Researcher: A methionine sits between an alanine and a proline on a loop at the binding site of our target, a DNA-binding MarR family transcriptional regulator from Pacificibacter maritimus.

The target sequence is: MKHSPENIIKFATRLAITSDLYRGIIEKRLTAHDLTPAQLAALTHLARRAMPLRVSDIARAIDVGQPAVTKMLIKFERAGWVTLSGSKQDGRVKEASLTRDGGMHLQKVHRSLMPELPSFLDNWSEEQLHHMTDELKSLSNFLETVQKLDVKA

The starting minibinder, 82 residues long, is: SIKEEIREALEQARGVDLLIDEDDLLDTFRELYRKYGEGLSEEEVEREARKDLKAAAKAFKEFKKNPNMTFEEFLKIFEKNL

Backbone model:
Amino acid sequence: MKHSPENIIKFATRLAITSDLYRGIIEKRLTAHDLTPAQLAALTHLARRAMPLRVSDIARAIDVGQPAVTKMLIKFERAGWVTLSGSKQDGRVKEASLTRDGGMHLQKVHRSLMPELPSFLDNWSEEQLHHMTDELKSLSNFLETVQKLDVKA
Amino acid sequence: SIKEEIREALEQARGVDLLIDEDDLLDTFRELYRKYGEGLSEEEVEREARKDLKAAAKAFKEFKKNPNMTFEEFLKIFEKNL
């Protein structure tokens, strides 16, 4: 074990604090966009995956029950943000895809949720910003793997 | 076909380019090759997905320079770089 337990705990604690603060701010502001945090997470996951996804795939990714995801997708379809269709491999399996209108709306929402962040990041060099982004991607990829292992069991 | 699935993924990814990065797109290509690639090994999936990602990165670079390009122009750049 390369790192002390104390430093690992400090890292995990700061990660949790940062995540909780960011989420709290986003949740409060999402009410202006008529979206819940889970709804934003579902739309964002659809955008990042850029392919049709099953209800079960979305539910697993955002850690929400399938009935709740199904209700969200019906709402999104009525808003014109997603389409629901039969899977090409098995038409009985329903899949959701983000529409162009859904993607455009989602990008506008994301830009509006933390307008203060650009000013804070001006304190960072471009190199610092890219490095931190890469480290956060690495950590999030690791956590997705851990999450998949827990679900498969 | 896998070719059509990659095309559809590229069109969606271009539409949300502020939200999707190269790692996200690589994962999508991997999933598409696993799902639609008909008997590919994991090694073959990785090779094909990375080949497509490299071509997609070039097409996105040109799209950033000329945001008014059509999807058909974007797709031609992708295909040229496969």

Modeller: That is target Met51, which meets the binder's second helix, while a binder loop lies against the target helix carrying Gln107. All structures and binding effects here are computed, not measured. Each round is compared with the parent, the best design so far.

Researcher: Would lysine 35 to glutamine be a step backward for this binder?

Modeller: Yes, predicted binding worsens sharply. Lys35, in the second helix, forms a salt bridge with target Glu95 and a backbone hydrogen bond to target Gln89. The variant has no reliable pose, so the cause is unclear.

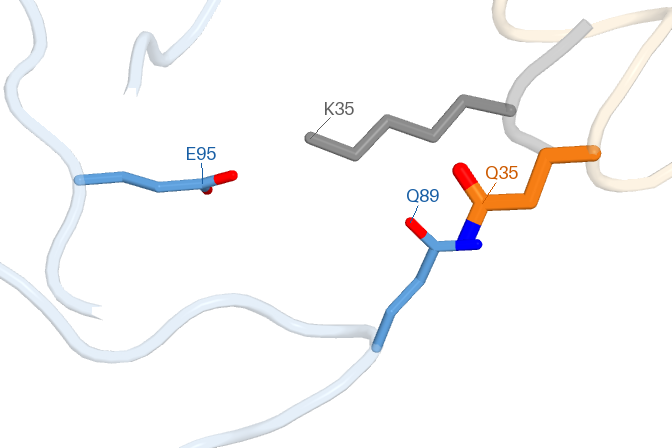
Lysine 35 to glutamine, overlaid on the parent's pose near target Gln89 and Glu95, with the old side chain gray, the new orange and target residues blue. Only one of the repeated predictions is pictured each time, with dashes for its possible hydrogen bonds; some don't hold up in repeat predictions, and the text doesn't count them.

Researcher: With glutamine 12 to methionine, should we expect improvement?

Modeller: Yes, improvement is expected, and this becomes the parent. This first-helix position gives up a hydrogen bond to the backbone of target Leu46 but still rests on target Ala50. A nonpolar side chain may suit that neighbor, though no new contact explains the gain.

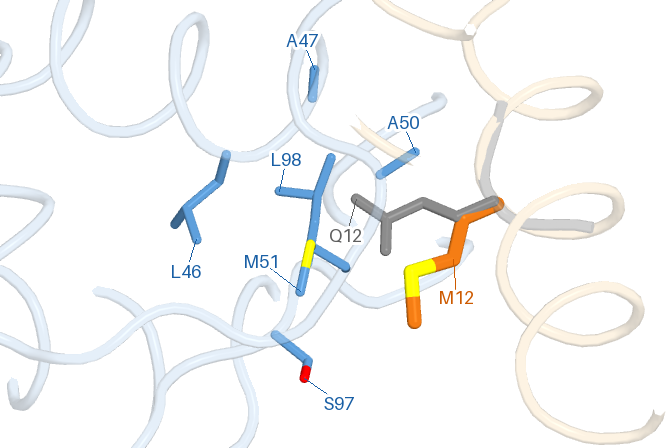
Glutamine 12 to methionine near target Leu46, Ala50 and Met51.

Researcher: Would valine 16 to serine, aspartate 17 to asparagine and isoleucine 20 to phenylalanine together mature affinity?

Modeller: No, predicted affinity erodes badly. In the binder loop, position 16 loses target Gly103, position 17 its backbone hydrogen bond to target Gln107, and position 20 its packing on target Arg48. No single edit can be blamed.

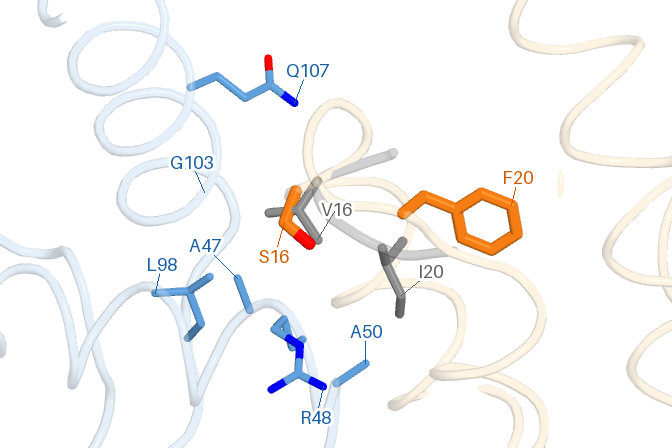
Valine 16 to serine and isoleucine 20 to phenylalanine near target Ala47, Arg48 and Gly103.

Researcher: Does leucine 19 to aspartate make the binder stick better?

Modeller: No, modelled binding is much worse, with no dependable pose. Leu19 reaches from the loop to target Leu106, Gln107 and His110. A short, charged side chain probably cannot replace that hydrophobic packing.

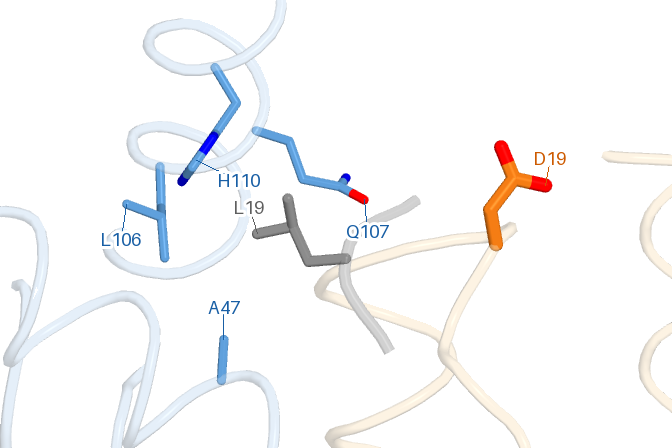
Leucine 19 to aspartate, overlaid on the parent's pose near target Leu106, Gln107 and His110.

Researcher: True or false: glycine 15 to asparagine strengthens binding.

Modeller: False; predicted binding weakens. At the end of the first helix, Gly15 makes a backbone hydrogen bond to target Gln107. Asparagine loses it and leans on target Arg100 instead. Glycine may permit a backbone shape this turn needs.

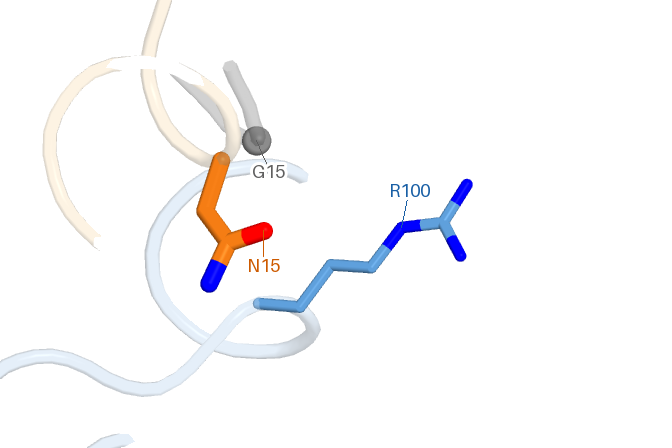
Glycine 15 to asparagine beside target Arg100.

Researcher: Do alanine 9 to serine, arginine 14 to methionine and aspartate 17 to proline improve binding, or are they a liability?

Modeller: They improve predicted binding, and all are carried forward. Ala9 only grazed target Ala50, whereas serine hydrogen-bonds to its backbone. Position 14 has no lasting target contact either way. Pro17 gives up the backbone bond to target Gln107, but binder Val16 now packs there, and binder Leu19 gains target Ala47. Proline may stiffen the loop, though the credit belongs to the set.

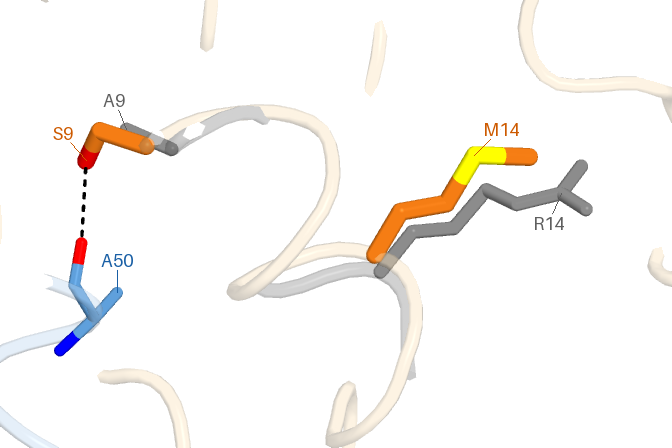
Alanine 9 to serine and arginine 14 to methionine, with target Ala50.

Researcher: Would lysine 35 to alanine set us back?

Modeller: No, the prediction is more like standing still, so the parent stays. The backbone bond to target Gln89 fades to a glancing contact. Lysine looks dispensable in this parent, so its loss alone may not explain the glutamine result.

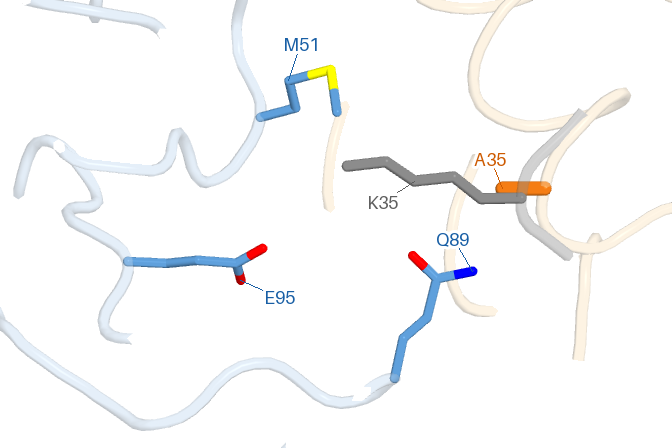
Lysine 35 to alanine near target Met51, Gln89 and Glu95.

Researcher: If we introduced alanine 13 to phenylalanine, should the binder improve?

Modeller: No, expect a steep decline. The ring packs on target Ala50, which alanine merely brushed, but binder Leu19 loses target Ala47, and binder Thr28 and Glu31 lose polar links to target Arg49. The bulk probably pushes neighboring contacts out of place.

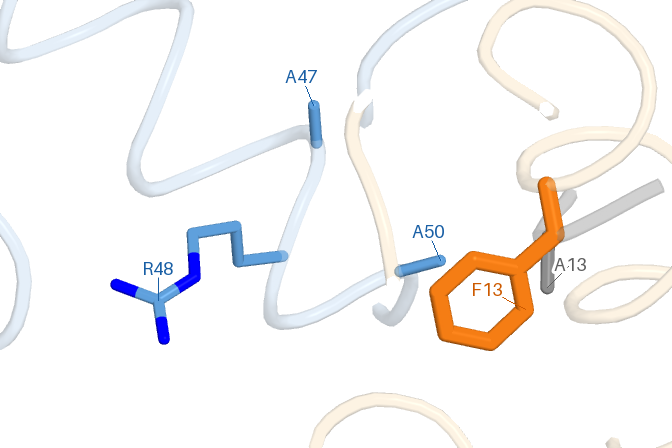
Alanine 13 to phenylalanine near target Ala47, Arg48 and Ala50.

Researcher: Would serine 9 to isoleucine count as affinity maturation?

Modeller: No, computed affinity falls a long way. Isoleucine has no hydroxyl to bond with the backbone of target Ala50, and binder Met12 shifts from target Met51 to Leu98. This spot seems to prefer something small and polar.

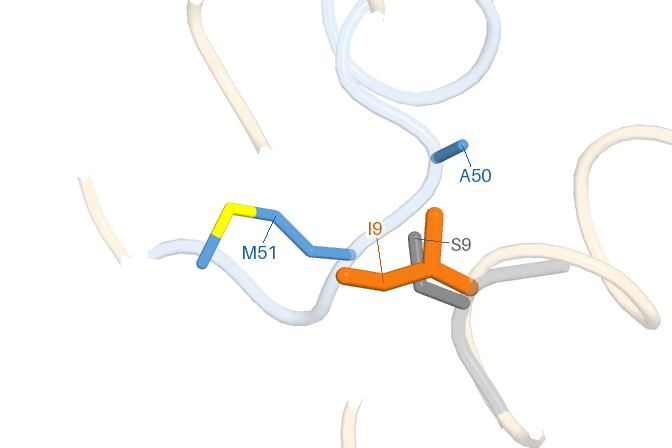
Serine 9 to isoleucine beside target Ala50 and Met51.

Researcher: Do glutamate 5 to proline, methionine 12 to alanine and proline 17 to tyrosine tighten binding?

Modeller: No, they loosen it greatly in the prediction. Position 5 loses its salt bridge with target Lys88, and Ala12 falls short of target Met51. Tyr17 restores a backbone bond to target Gln107, yet binder Val16 and Leu19 lose packing. Proline may also distort the first helix, but these effects cannot be separated.

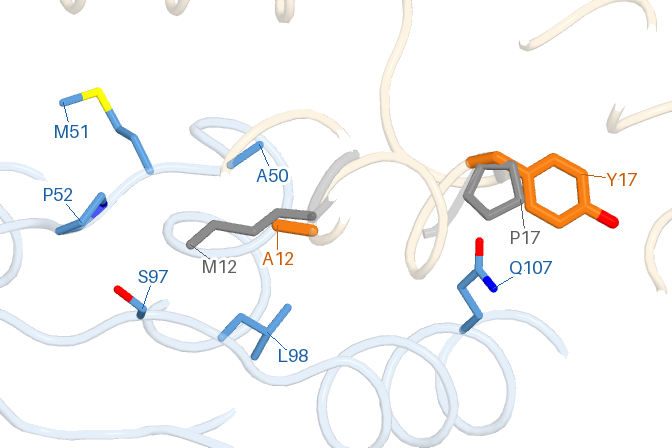
Methionine 12 to alanine and proline 17 to tyrosine near target Ala50, Met51 and Gln107.

Researcher: True or false: proline 17 to arginine, leucine 19 to valine and glutamate 31 to aspartate strengthen binding.

Modeller: False; modelled binding gets far weaker. Arg17, like proline, only skims target Gln107. Val19 keeps just target His110, losing Ala47, Leu106 and Gln107. Asp31 retains the salt bridge with target Arg49 but leaves Met51. Shorter side chains plausibly cost packing, though none is tested alone.

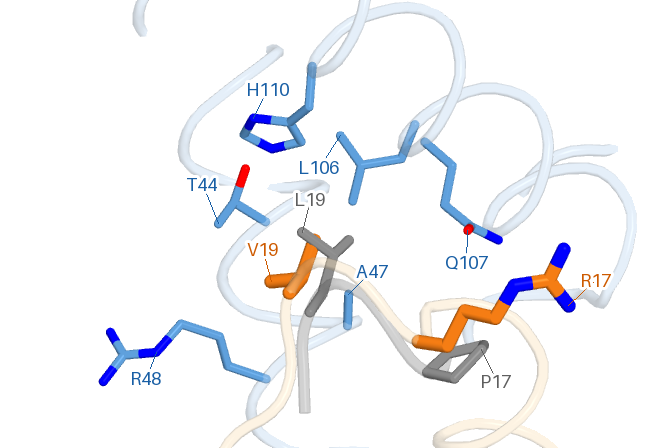
Leucine 19 to valine and proline 17 to arginine near target Leu106, Gln107 and His110.

Researcher: Are glutamate 5 to valine, leucine 19 to methionine and aspartate 24 to asparagine a help or a liability?

Modeller: A predicted liability. Val5 touches target Lys88 without the salt bridge, and Asn24 reduces the salt bridge with target Arg48 to a hydrogen bond. Met19 trades target Leu106 for Thr44. Lost charge pairing could contribute, as could the altered packing.

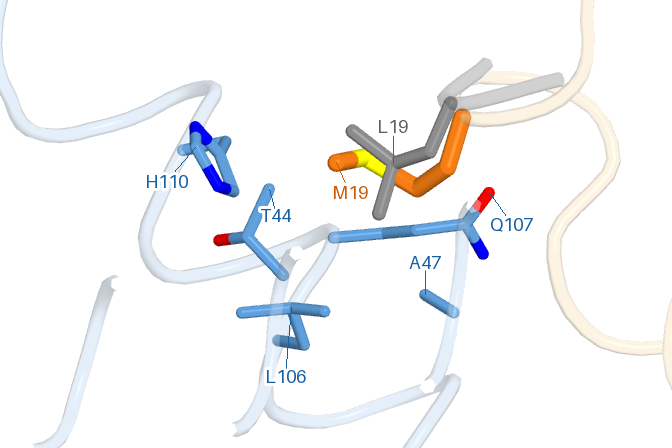
Leucine 19 to methionine near target Thr44, Leu106 and His110.

Researcher: Would leucine 19 to glutamate be a step backward?

Modeller: Yes, a large one in the prediction. Glutamate holds none of leucine's contacts, and binder Val16 and Leu18 lose packing on target Gln107 and Arg111, respectively. As with aspartate, an acid seems ill suited to this patch.

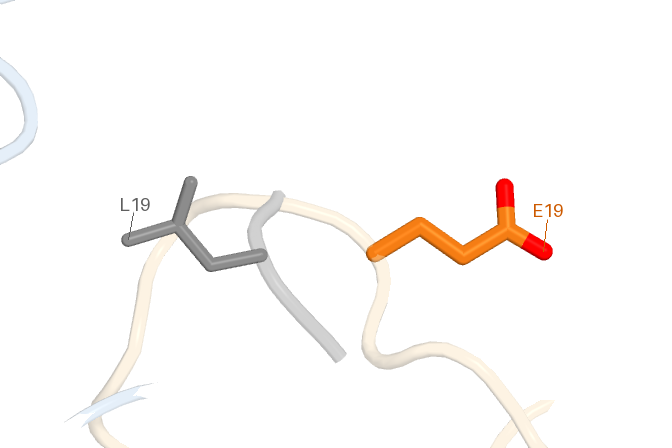
Leucine 19 to glutamate, with the parent overlaid on the new pose and no target residue near enough to draw.

Researcher: Should we expect gains from serine 9 to valine, isoleucine 20 to phenylalanine and leucine 32 to glycine?

Modeller: No, expect a severe decline, with no trustworthy pose. Valine cannot make serine's bond to target Ala50. Binder Ile20 and Leu32 touch the target only lightly, but glycine could destabilize the second helix. The cause remains unresolved.

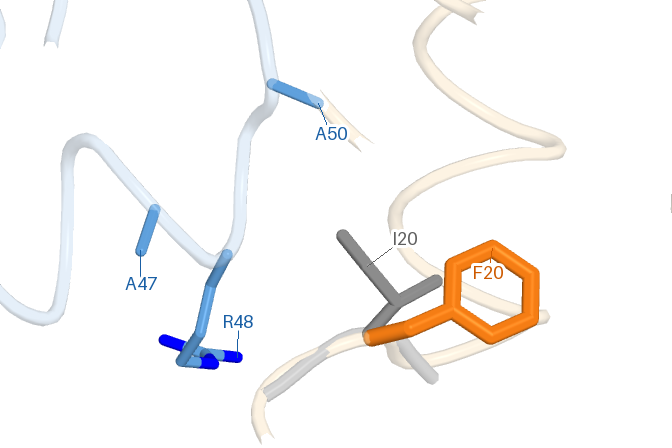
Isoleucine 20 to phenylalanine near target Ala47, Arg48 and Ala50.

Researcher: Is aspartate 21 to proline an affinity-maturing edit?

Modeller: No, it strongly erodes predicted affinity. The loop's salt bridge with target Lys137 from this position disappears, and binder Leu18 slips off target Arg111. Both the missing charge and proline's restricted backbone may matter.

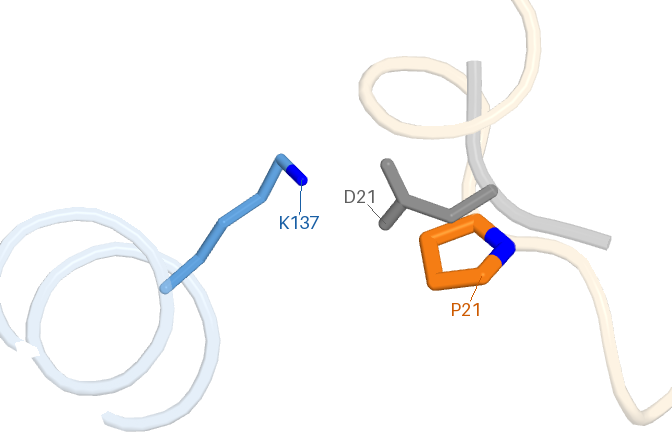
Aspartate 21 to proline beside target Lys137.

Researcher: Does methionine 12 to glutamine, the starting residue, make it stick better?

Modeller: No, computed binding stays roughly where it was, and we keep methionine. Glutamine still rests on target Ala50 and replaces packing on target Met51 with a hydrogen bond to its backbone. Methionine's earlier advantage apparently depends on the surrounding sequence.

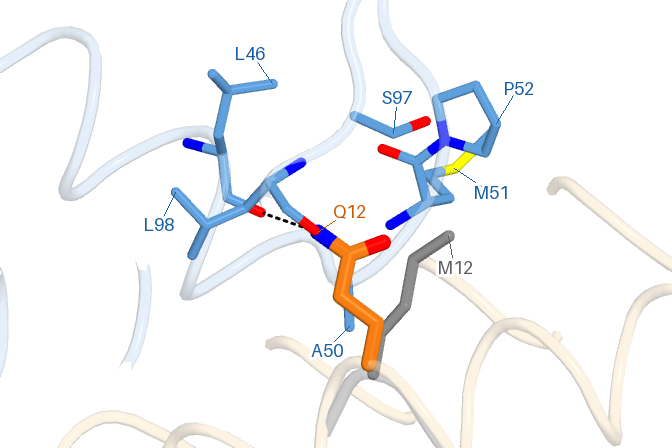
Methionine 12 to glutamine near target Ala50 and Met51.

Researcher: True or false: valine 16 to asparagine strengthens binding.

Modeller: False; predicted binding is far weaker. Valine nestles against target Ala47, Gly103 and Gln107, while asparagine keeps only Gly103. Binder Leu18 also loses its backbone bond to Gln107. A compact nonpolar residue probably helps seat the whole loop.

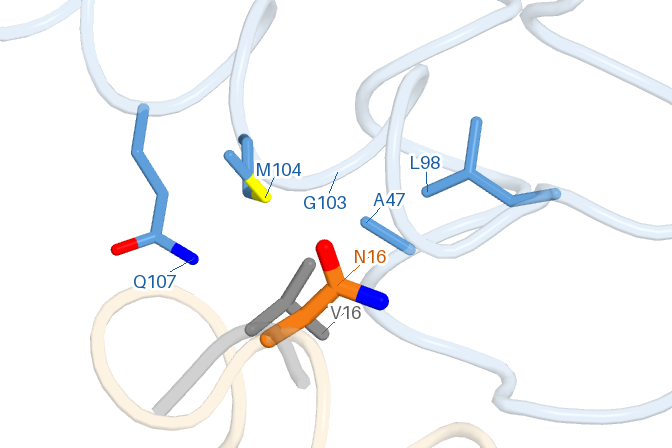
Valine 16 to asparagine near target Ala47, Gly103 and Gln107.

Researcher: Does glutamate 31 to asparagine help, or is it a liability?

Modeller: It's a liability in the model. Glutamate pairs with target Arg49 and packs on target Met51, despite the like charge of target Asp57 nearby. Shorter, neutral asparagine hardly reaches Arg49. Binder Asp27 picks up a salt bridge there, apparently without making up the loss.

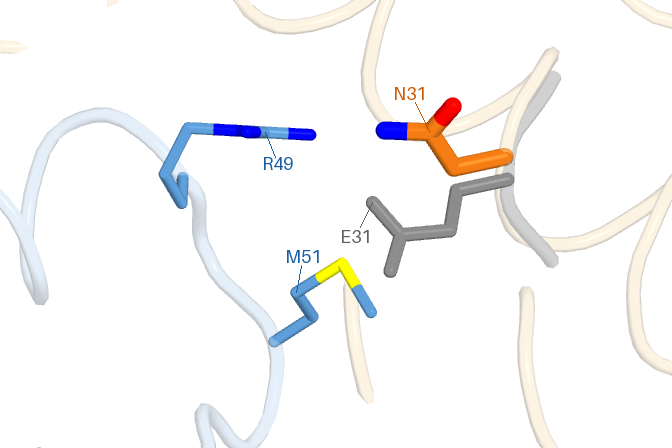
Glutamate 31 to asparagine beside target Arg49 and Met51.

Researcher: Which design is best overall?

Modeller: The one from round six, carrying Ser9, Met12, Met14 and Pro17. It is predicted to bind far better than the start, with a confidently modelled interface.

Its sequence is: SIKEEIRESLEMAMGVPLLIDEDDLLDTFRELYRKYGEGLSEEEVEREARKDLKAAAKAFKEFKKNPNMTFEEFLKIFEKNL

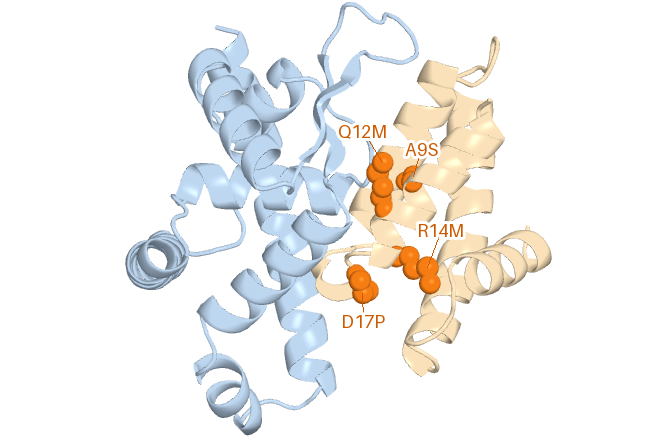
The final complex, with the target pale blue, the binder pale orange and side chains that differ from the start as orange spheres.

Researcher: What does this target want from a binder?

Modeller: The predictions favor nonpolar loop residues, especially binder Val16 and Leu19, against target Ala47 and the helix bearing Gln107. In the first helix, they favor serine at 9 for the backbone of target Ala50, small residues at 13 and 15, and either methionine or glutamine at 12.

They also favor acids facing the target's basic residues: binder Asp21 for Lys137 and Glu31 for Arg49, with less direct support for binder Glu5 at Lys88 and Asp24 at Arg48. Binder position 35 tolerates alanine, though glutamine fares badly in the starting design. The things to avoid are acids at binder position 19, a polar residue at 16, bulk at 9 or 13, and proline at 21.